Single edits to a nanobody directed at a phage tail terminator-like protein

The target is a phage tail terminator-like protein from Bradyrhizobium.

Target sequence, possibly one domain of the protein: MPSKAVSDAFEARLQTWPNLTACPLVEINEVSPVQKPPYLEIEWPAAVEDRMSTGKPAVFRERGGARFIITVATNAAGWKAQVIAWADELRDLFRAQAFGGVETDEVSPAVIDERNREGTKFHVPFAVAYRYDVLK

Starting nanobody, numbered sequentially rather than by an antibody scheme: EVQLAESGGGLVEPGGSLRLSCAASGRISSILLMGWGRQAPGKQRELVATIFDSGRILYVDSVKGRFTISRDNAKNTVYLQMNSLKPEDTAVYYCNAYITDLSGRESESWGQGTQVTVSS

The predicted pose of the binder on its target:
């Protein structure tokens, strides 16, 4: 689990994406199973904290990843071009950024793979590595 | 091996100013952070100001608005401008760095310290 400050910062920055109304963020674990595409999810696969200094207070660095998953309907005209465009926009929004005390660098390529088809849905994941430093 | 060389400490009156500097040298691949800690008699050492490789800066609340940290990346040097000094700022000030050496190992280093005394 990331710290609340990190997840809050990511969500706040995401609110600046102009297509969030068309592709809304869905809450994991609280969502009705009938959410219709398109939608966006964020997963938090891992986070670690490292002590970067001695003393009290000291510097602690949280490092982790945010995994974005765009889900689109494959029966919509132009769906592939749309999901590629949205992935590029989101990756630009989070590449090499500083927001809410969070710092990001490289963003993984979006994965377009036939194995990501699930019936009439198609899932496009990419990952953003982050760090978050605090004095505690 | 990494060496940190501090300078700029001294005796000043309350309300006065001092500027500390610290240069890092040795087998350094990258510097992830540099900063300053201080230790007053009978107390634990505390970090007071840190500047990260990204340029982000953190201060402890007790020095915000009075101390300013800055960096010369070309010289691997960090500075601490201390204004509006108070008697409670009296301490040994230590330069601090967290670095990646040429072998790829990350470690923390501290300097030898420089005394700052604020008194009438």
């Amino acid at each position: 689990m990331p710290s609340k400050a990190v997840s809050d910062a990511f969500e706040a920055r995401l609110q600046t994406w102009p297509n969030l109304t068309a592709c809304p963020l869905v809450e994991i674990n609280e969502v009705s199973p009938v959410q219709k595409p398109p939608y966006l999810e964020i997963e938090w696969p891992a986070a670690v904290e490292d002590r970067m200094s001695t003393g009290k207070p000291a510097v602690f660095r949280e490092r982790g990843g945010a995994r974005f998953i765009i889900t689109v309907a494959t029966n919509a005209a132009g769906w592939k071009a749309q999901v590629i465009a949205w992935a590029d926009e989101l990756r630009d929004l989070f590449r090499a950024q500083a927001f809410g005390g969070v710092e990001t660098d490289e963003v993984s390529p979006a994965v377009i793979d036939e194995r990501n088809r699930e019936g009439t849905k198609f899932h496009v994941p990419f990952a953003v590595a982050y760090r978050y430093d605090v004095l505690k | 091996e990494v060496q940190l060389a501090e300078s700029g400490g001294g005796l000043v009156e309350p309300g006065g100013s001092l500027r500390l500097s610290c240069a890092a040298s040795g087998r350094i691949s990258s510097i992830l952070l540099m900063g300053w800690g201080r230790q007053a008699p009978g107390k634990q050492r505390e970090l007071v100001a840190t500047i990260f490789d990204s340029g982000r800066i953190l201060y402890v609340d007790s020095v915000k608005g009075r101390f300013t940290i800055s960096r010369d990346n070309a010289k691997n040097t960090v500075y601490l401008q201390m204004n509006s000094l108070k008697p409670e700022d009296t301490a040994v000030y230590y330069c601090n760095a967290y670095i990646t050496d040429l072998s790829g190992r990350e470690s923390e280093s501290w300097g030898q310290g420089t005394q700052v005394t604020v008194s009438s």

All structures described here, and all gains, losses and ties in binding, are computed rather than measured.

Round 1 tests E108D in CDR3 of the binder. Each edit is compared with the reference, the best design so far. At present this is the starting nanobody, which cannot be placed reliably on the target, so E108 has no assignable contacts. The edit is predicted to disfavor binding. The variant is also unplaced. Aspartate keeps the charge on a shorter side chain, so reach may matter here.

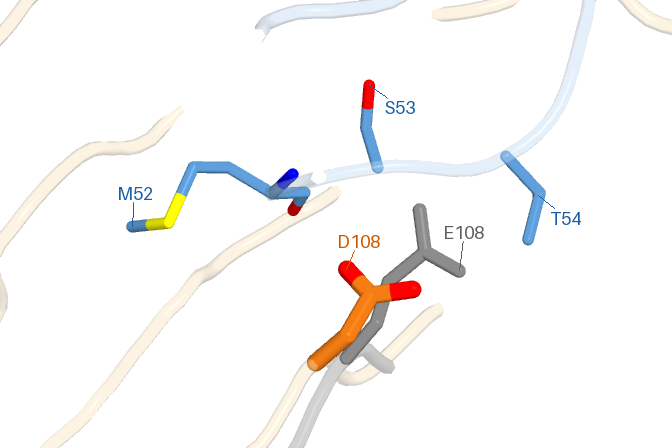
The binder edit E108D with target M52, S53 and T54, showing the old side chain in gray, the new one in orange and target residues in blue. The close-ups each come from a single predicted structure, whose polar contacts are dashed; the text counts only contacts that most of the models share.

Round 2 makes L58V in CDR2, where the partners of the leucine are unknown. As far as predicted binding goes, the edit is detrimental. Valine is shorter and branches closer to the backbone, but without a dependable model of the complex the loss cannot be traced to a contact.

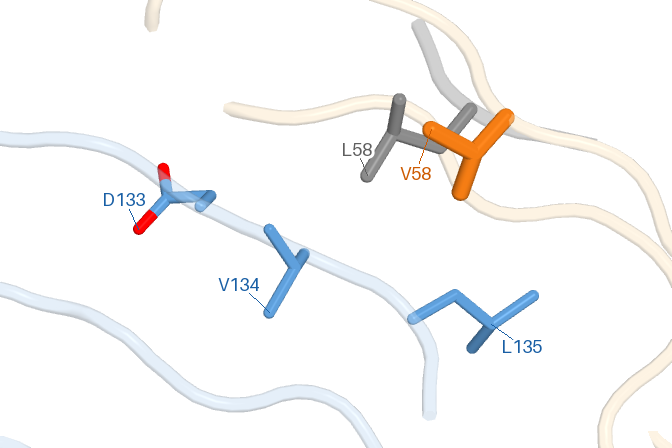
The binder edit L58V with target D133, V134 and L135.

Round 3 makes L32F at a CDR1 leucine whose contacts are likewise undefined. The calculations indicate that the edit disfavors complex formation. The binding mode remains uncertain and does not explain why the aromatic ring does worse.

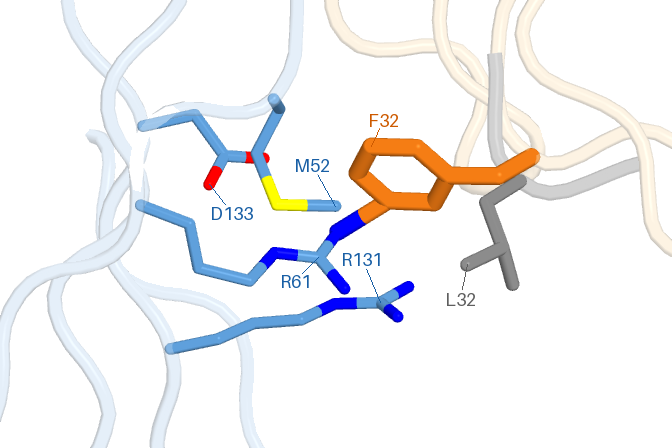
The binder edit L32F with target M52, R61, R131 and D133.

Round 4 introduces S54K in CDR2, replacing a serine with no established partner. The variant is expected to associate with the target about as readily as the reference. The long, positively charged side chain does not settle the orientation of the binder, and the edit is not kept.

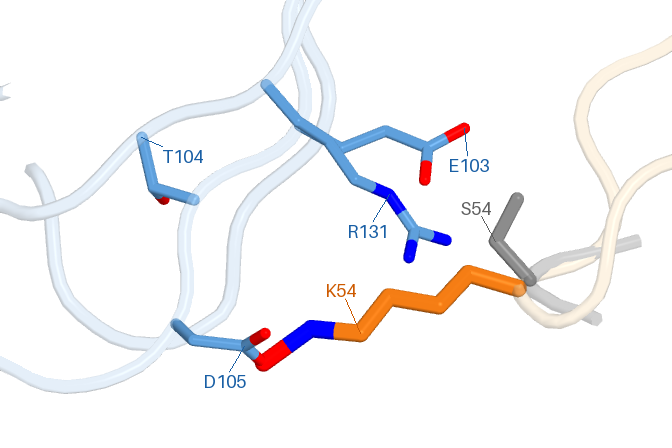
The binder edit S54K with target E103, T104, D105 and R131.

Round 5 returns to binder E108, still without defined contacts, with E108H. The edit is a predicted loss for binding, and no reliable complex emerges. Both aspartate and histidine fall short of glutamate, which suggests that its length and charge may be useful together.

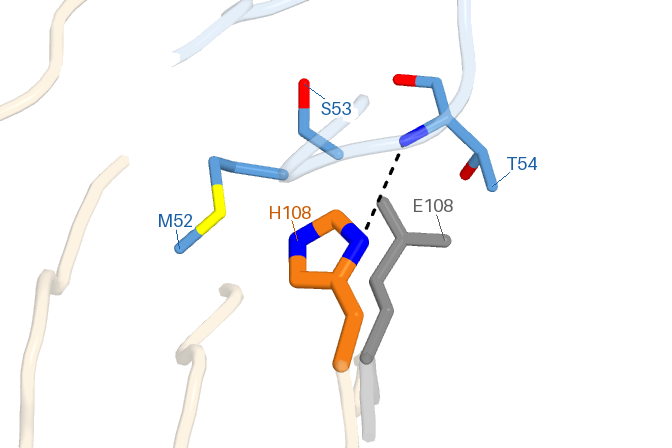
The binder edit E108H with target M52, S53 and T54.

Round 6 makes F52I in CDR2, where the phenylalanine has no assignable contacts. With this edit in place, the target is predicted to be engaged far better than by the reference. The binder now adopts a defined position, with I52 lying against target D133. A plausible reading is that the bulky ring keeps CDR2 from seating, whereas a smaller side chain fits. The F52I design becomes the reference.

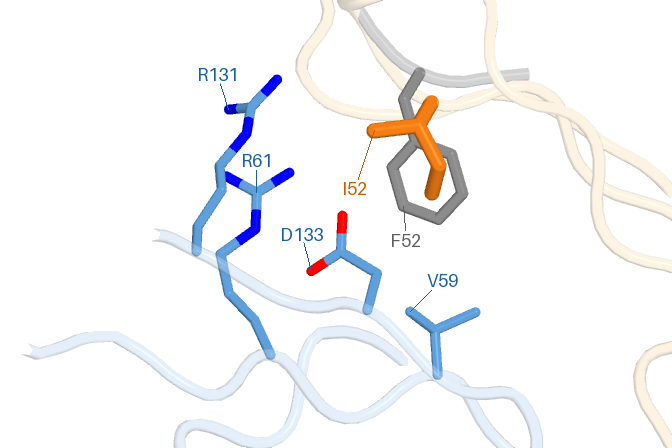
The binder edit F52I with target V59, R61, R131 and D133.

Round 7 tests D53Y in CDR2, where the aspartate forms salt bridges with target R61 and R131. In the model, this edit disfavors binding. Tyrosine finds no lasting contact with the target. The likely cost is the loss of a negative charge that complements the arginine pair.

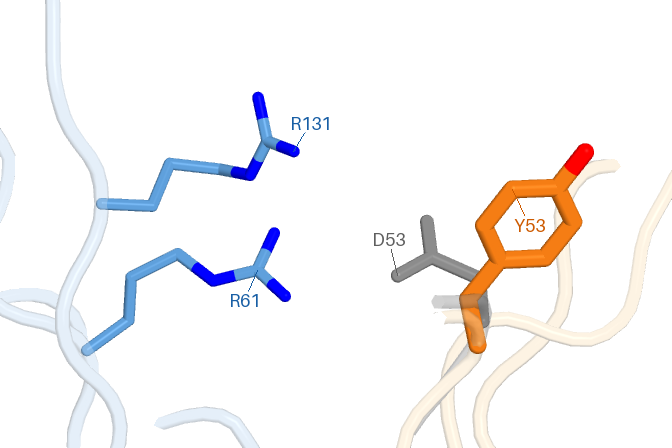
The binder edit D53Y with target R61 and R131.

Round 8 makes R56I in CDR2. The arginine hydrogen bonds to the backbone of target G101 and D133 and also rests against G101. For binding the target, the edit is computed to be detrimental. Isoleucine touches target E103 instead. Its side chain cannot donate hydrogen bonds, and a nonpolar contact with an acidic residue is probably poor compensation.

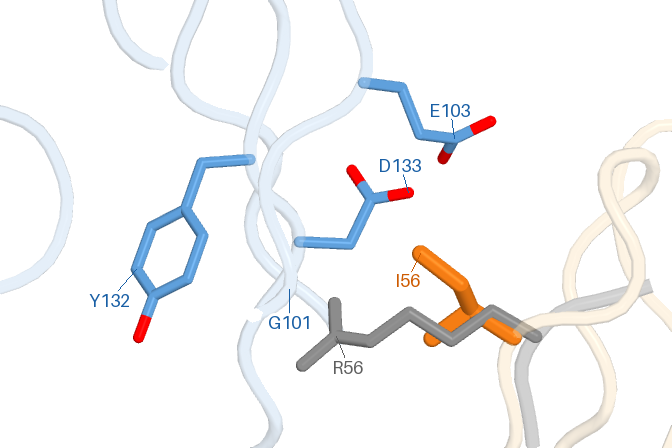
The binder edit R56I with target G101, E103, Y132 and D133.

Round 9 tests E108I. In the current reference, the glutamate lies against target loop residues S53 and T54 and hydrogen bonds to both the backbone and the side chain of T54. The calculations indicate that the edit strongly disfavors complex formation. Isoleucine contacts target M52 and S53 but makes no hydrogen bonds to the loop. Binder W110 gains packing against target T54, while binder Q44, R56 and L58 lose their packing against target K56, G101 and V134, respectively. The glutamate therefore seems to anchor the loop and help orient the whole binder. A need for a carboxylate at this reach would also fit the results for aspartate and histidine.

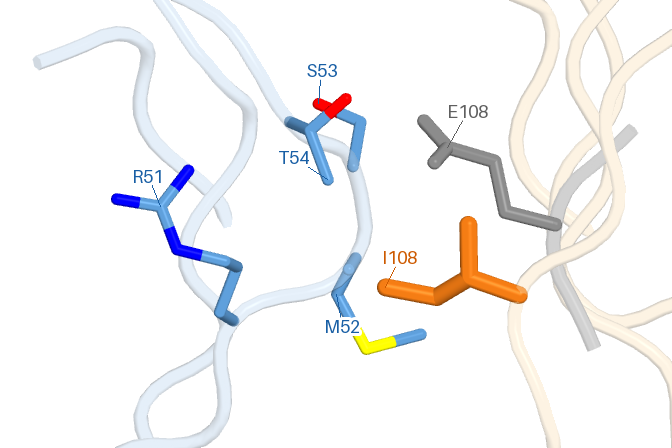
The binder edit E108I with target R51, M52, S53 and T54.

Round 10 introduces L33Y in CDR1, where the leucine sits against target M52 and V59. The variant is predicted to associate much less readily than the reference, and it can no longer be positioned with confidence. Leucine suits these nonpolar neighbors, and the larger tyrosine, with its polar tip, probably does not fit between the two proteins.

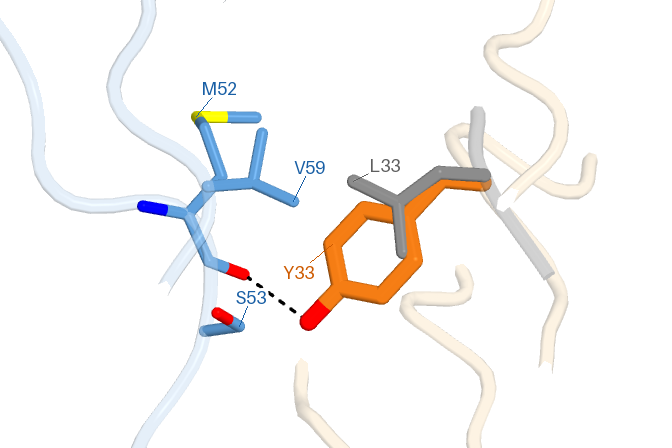
The binder edit L33Y with target M52, S53 and V59.

Round 11 makes T50S in CDR2, removing a methyl group from a residue that only grazes target V59. The edit is a loss for modelled binding. Serine keeps a similarly marginal contact, and binder L47 gains one with target V59. These contacts do not readily explain the result.

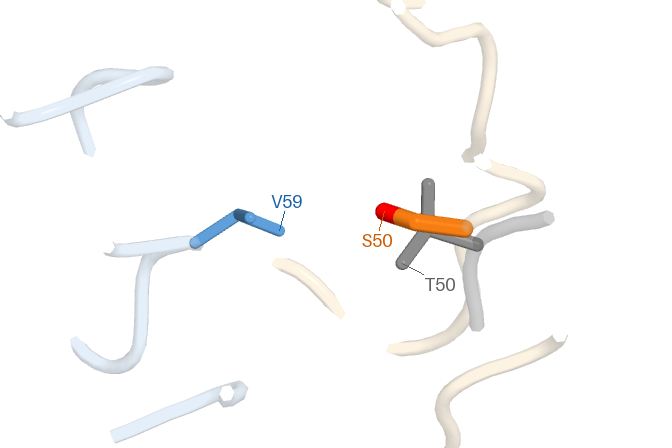
The binder edit T50S with target V59.

Round 12 tests S54D, at a serine that now hydrogen bonds to target E103. With aspartate in place, the target is expected to be engaged far worse than by the reference. The complex loses its defined arrangement. Repulsion between the new carboxylate and target E103 is a likely cause. This is compatible with the neutral result for lysine, although that edit was tested before the binder had a defined position.

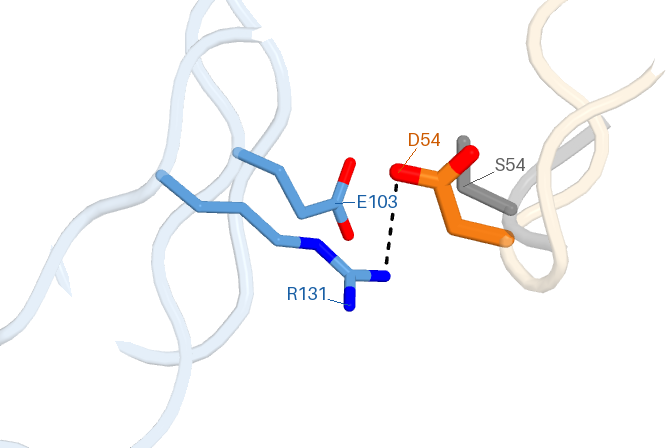
The binder edit S54D with target E103 and R131.

Round 13 makes Y98R in CDR3, where the tyrosine leans on target M52. The edit is predicted to favor binding. Arginine preserves that contact and adds a hydrogen bond to the backbone of target M52, while binder T50 now packs against target V59. The benefit probably arises because the long aliphatic stem of arginine can cover the methionine while its tip donates a hydrogen bond. The edit is kept, making F52I/Y98R the reference.

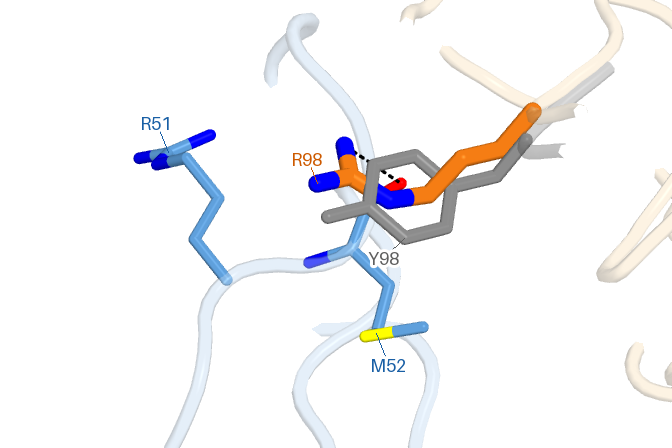
The binder edit Y98R with target R51 and M52.

Round 14 tests I52L, at the isoleucine that contacts target D133. As far as predicted binding goes, the edit is neutral. Leucine makes the same contact, and binder R56 gains one with target E103. The position seems indifferent to branching in a side chain of this size, and the reference is unchanged.

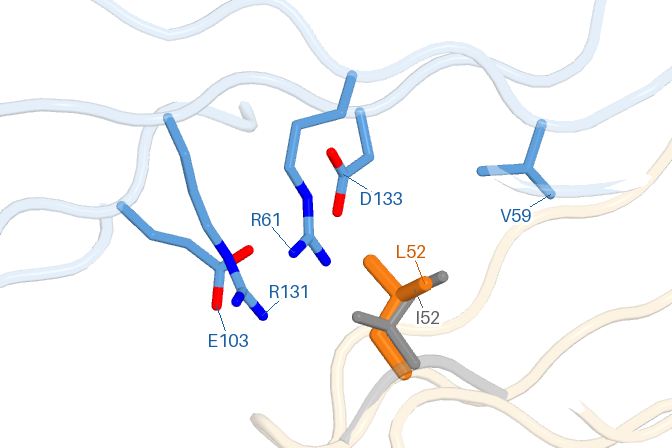
The binder edit I52L with target V59, R61, E103, R131 and D133.

Round 15 makes I52N, exchanging the same nonpolar neighbor of target D133 for an amide. The calculations indicate little effect on complex formation. Asparagine hydrogen bonds to target E103 and D133. Binder R56 gains contact with target E103, while binder L58 loses contact with target V59. The new bonds may only repay the lost packing and the cost of stripping water from polar groups. Since isoleucine, leucine and asparagine perform alike, moderate size appears to matter more here than polarity. Isoleucine is retained.

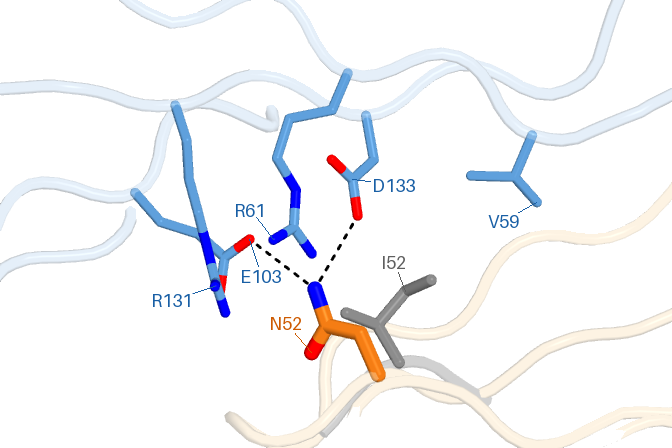
The binder edit I52N with target V59, R61, E103, R131 and D133.

Round 16 introduces S103G in CDR3, at a serine with no persistent target contact. The variant is computed to associate about as readily as the reference. Glycine finds no partner either. Binder L47 and T50 lose their packing against target A58 and V59, respectively, apparently at little cost. The edit is not carried forward.

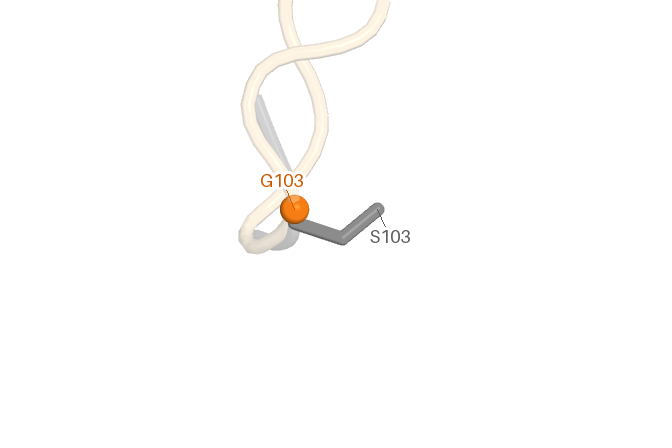
The binder edit S103G, with no target residue near enough to be drawn.

Round 17 makes I57K in CDR2, where the isoleucine has no stable contact with the target. The edit is predicted to be binding-neutral. Lysine also stays unengaged, which probably explains why the added charge matters little. The reference stands.

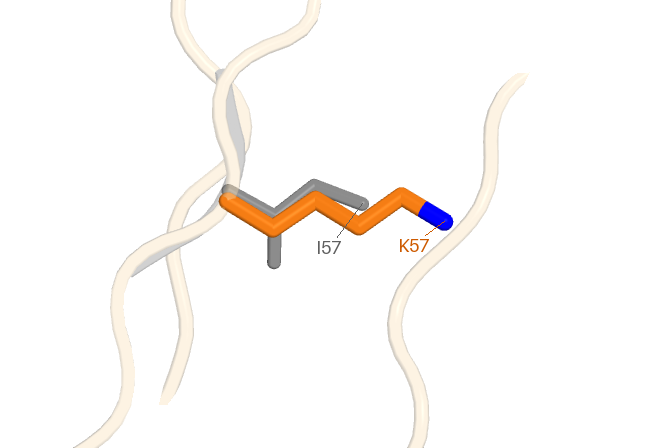
The binder edit I57K, with no target residue close enough to show.

Round 18 tests D53E, lengthening the acidic side chain that pairs with target R61 and R131. With glutamate in place, the target is expected to be engaged about as well as by the reference. Only the salt bridge to target R61 remains. Taken with the loss for tyrosine, this suggests that a negative charge near the arginines matters more than the exact pairing. Aspartate is retained.

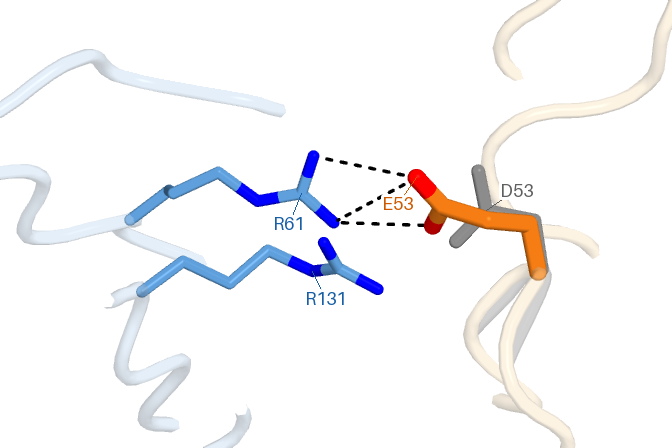
The binder edit D53E with target R61 and R131.

The best design overall is F52I/Y98R. It is predicted to bind far better than the starting nanobody, and its interface is modelled with moderate confidence.

Final sequence: EVQLAESGGGLVEPGGSLRLSCAASGRISSILLMGWGRQAPGKQRELVATIIDSGRILYVDSVKGRFTISRDNAKNTVYLQMNSLKPEDTAVYYCNARITDLSGRESESWGQGTQVTVSS

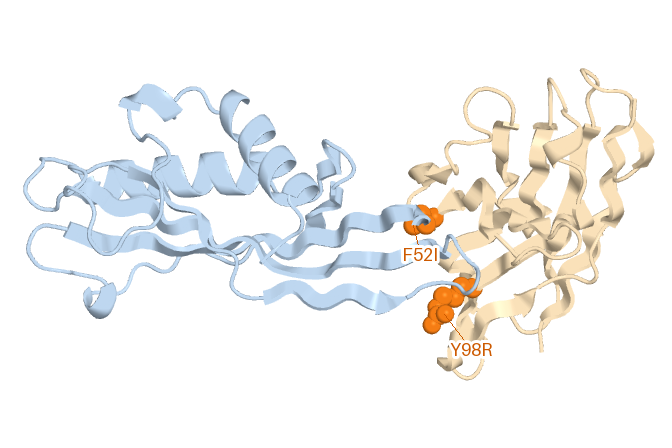
The whole final complex, with the target in pale blue, the binder in pale orange and the side chains changed by F52I/Y98R as orange spheres.

The predictions favor a binder that meets the charged strands of this target with a closely fitted CDR2. Binder position 52, beside target D133, does best with a medium-sized side chain such as isoleucine, leucine or asparagine. Position 53 calls for an acid near target R61 and R131, position 54 is well served by a serine bonded to target E103, and position 56 by an arginine that reaches the target backbone at G101 and D133.

Along the target loop from M52 to P57, the models favor arginine at binder position 98, for packing and a backbone hydrogen bond at target M52, and glutamate at 108, for hydrogen bonds to target T54. Binder framework residues Q44, R45, L47, V60 and W110 also contact this loop, although none has been varied. Leucines supply nonpolar contact, with binder L33 against target M52 and V59, and binder L58 against target V59 and D133 to L135.

The predictions argue against the aromatic residues tried at binder positions 32, 33, 52 and 53, aspartate at 54, isoleucine at 56, trimming T50 or L58, and every tested replacement of E108. Binder positions 57 and 103 lack steady target contacts and tolerate the edit tried at each, with no predicted gain.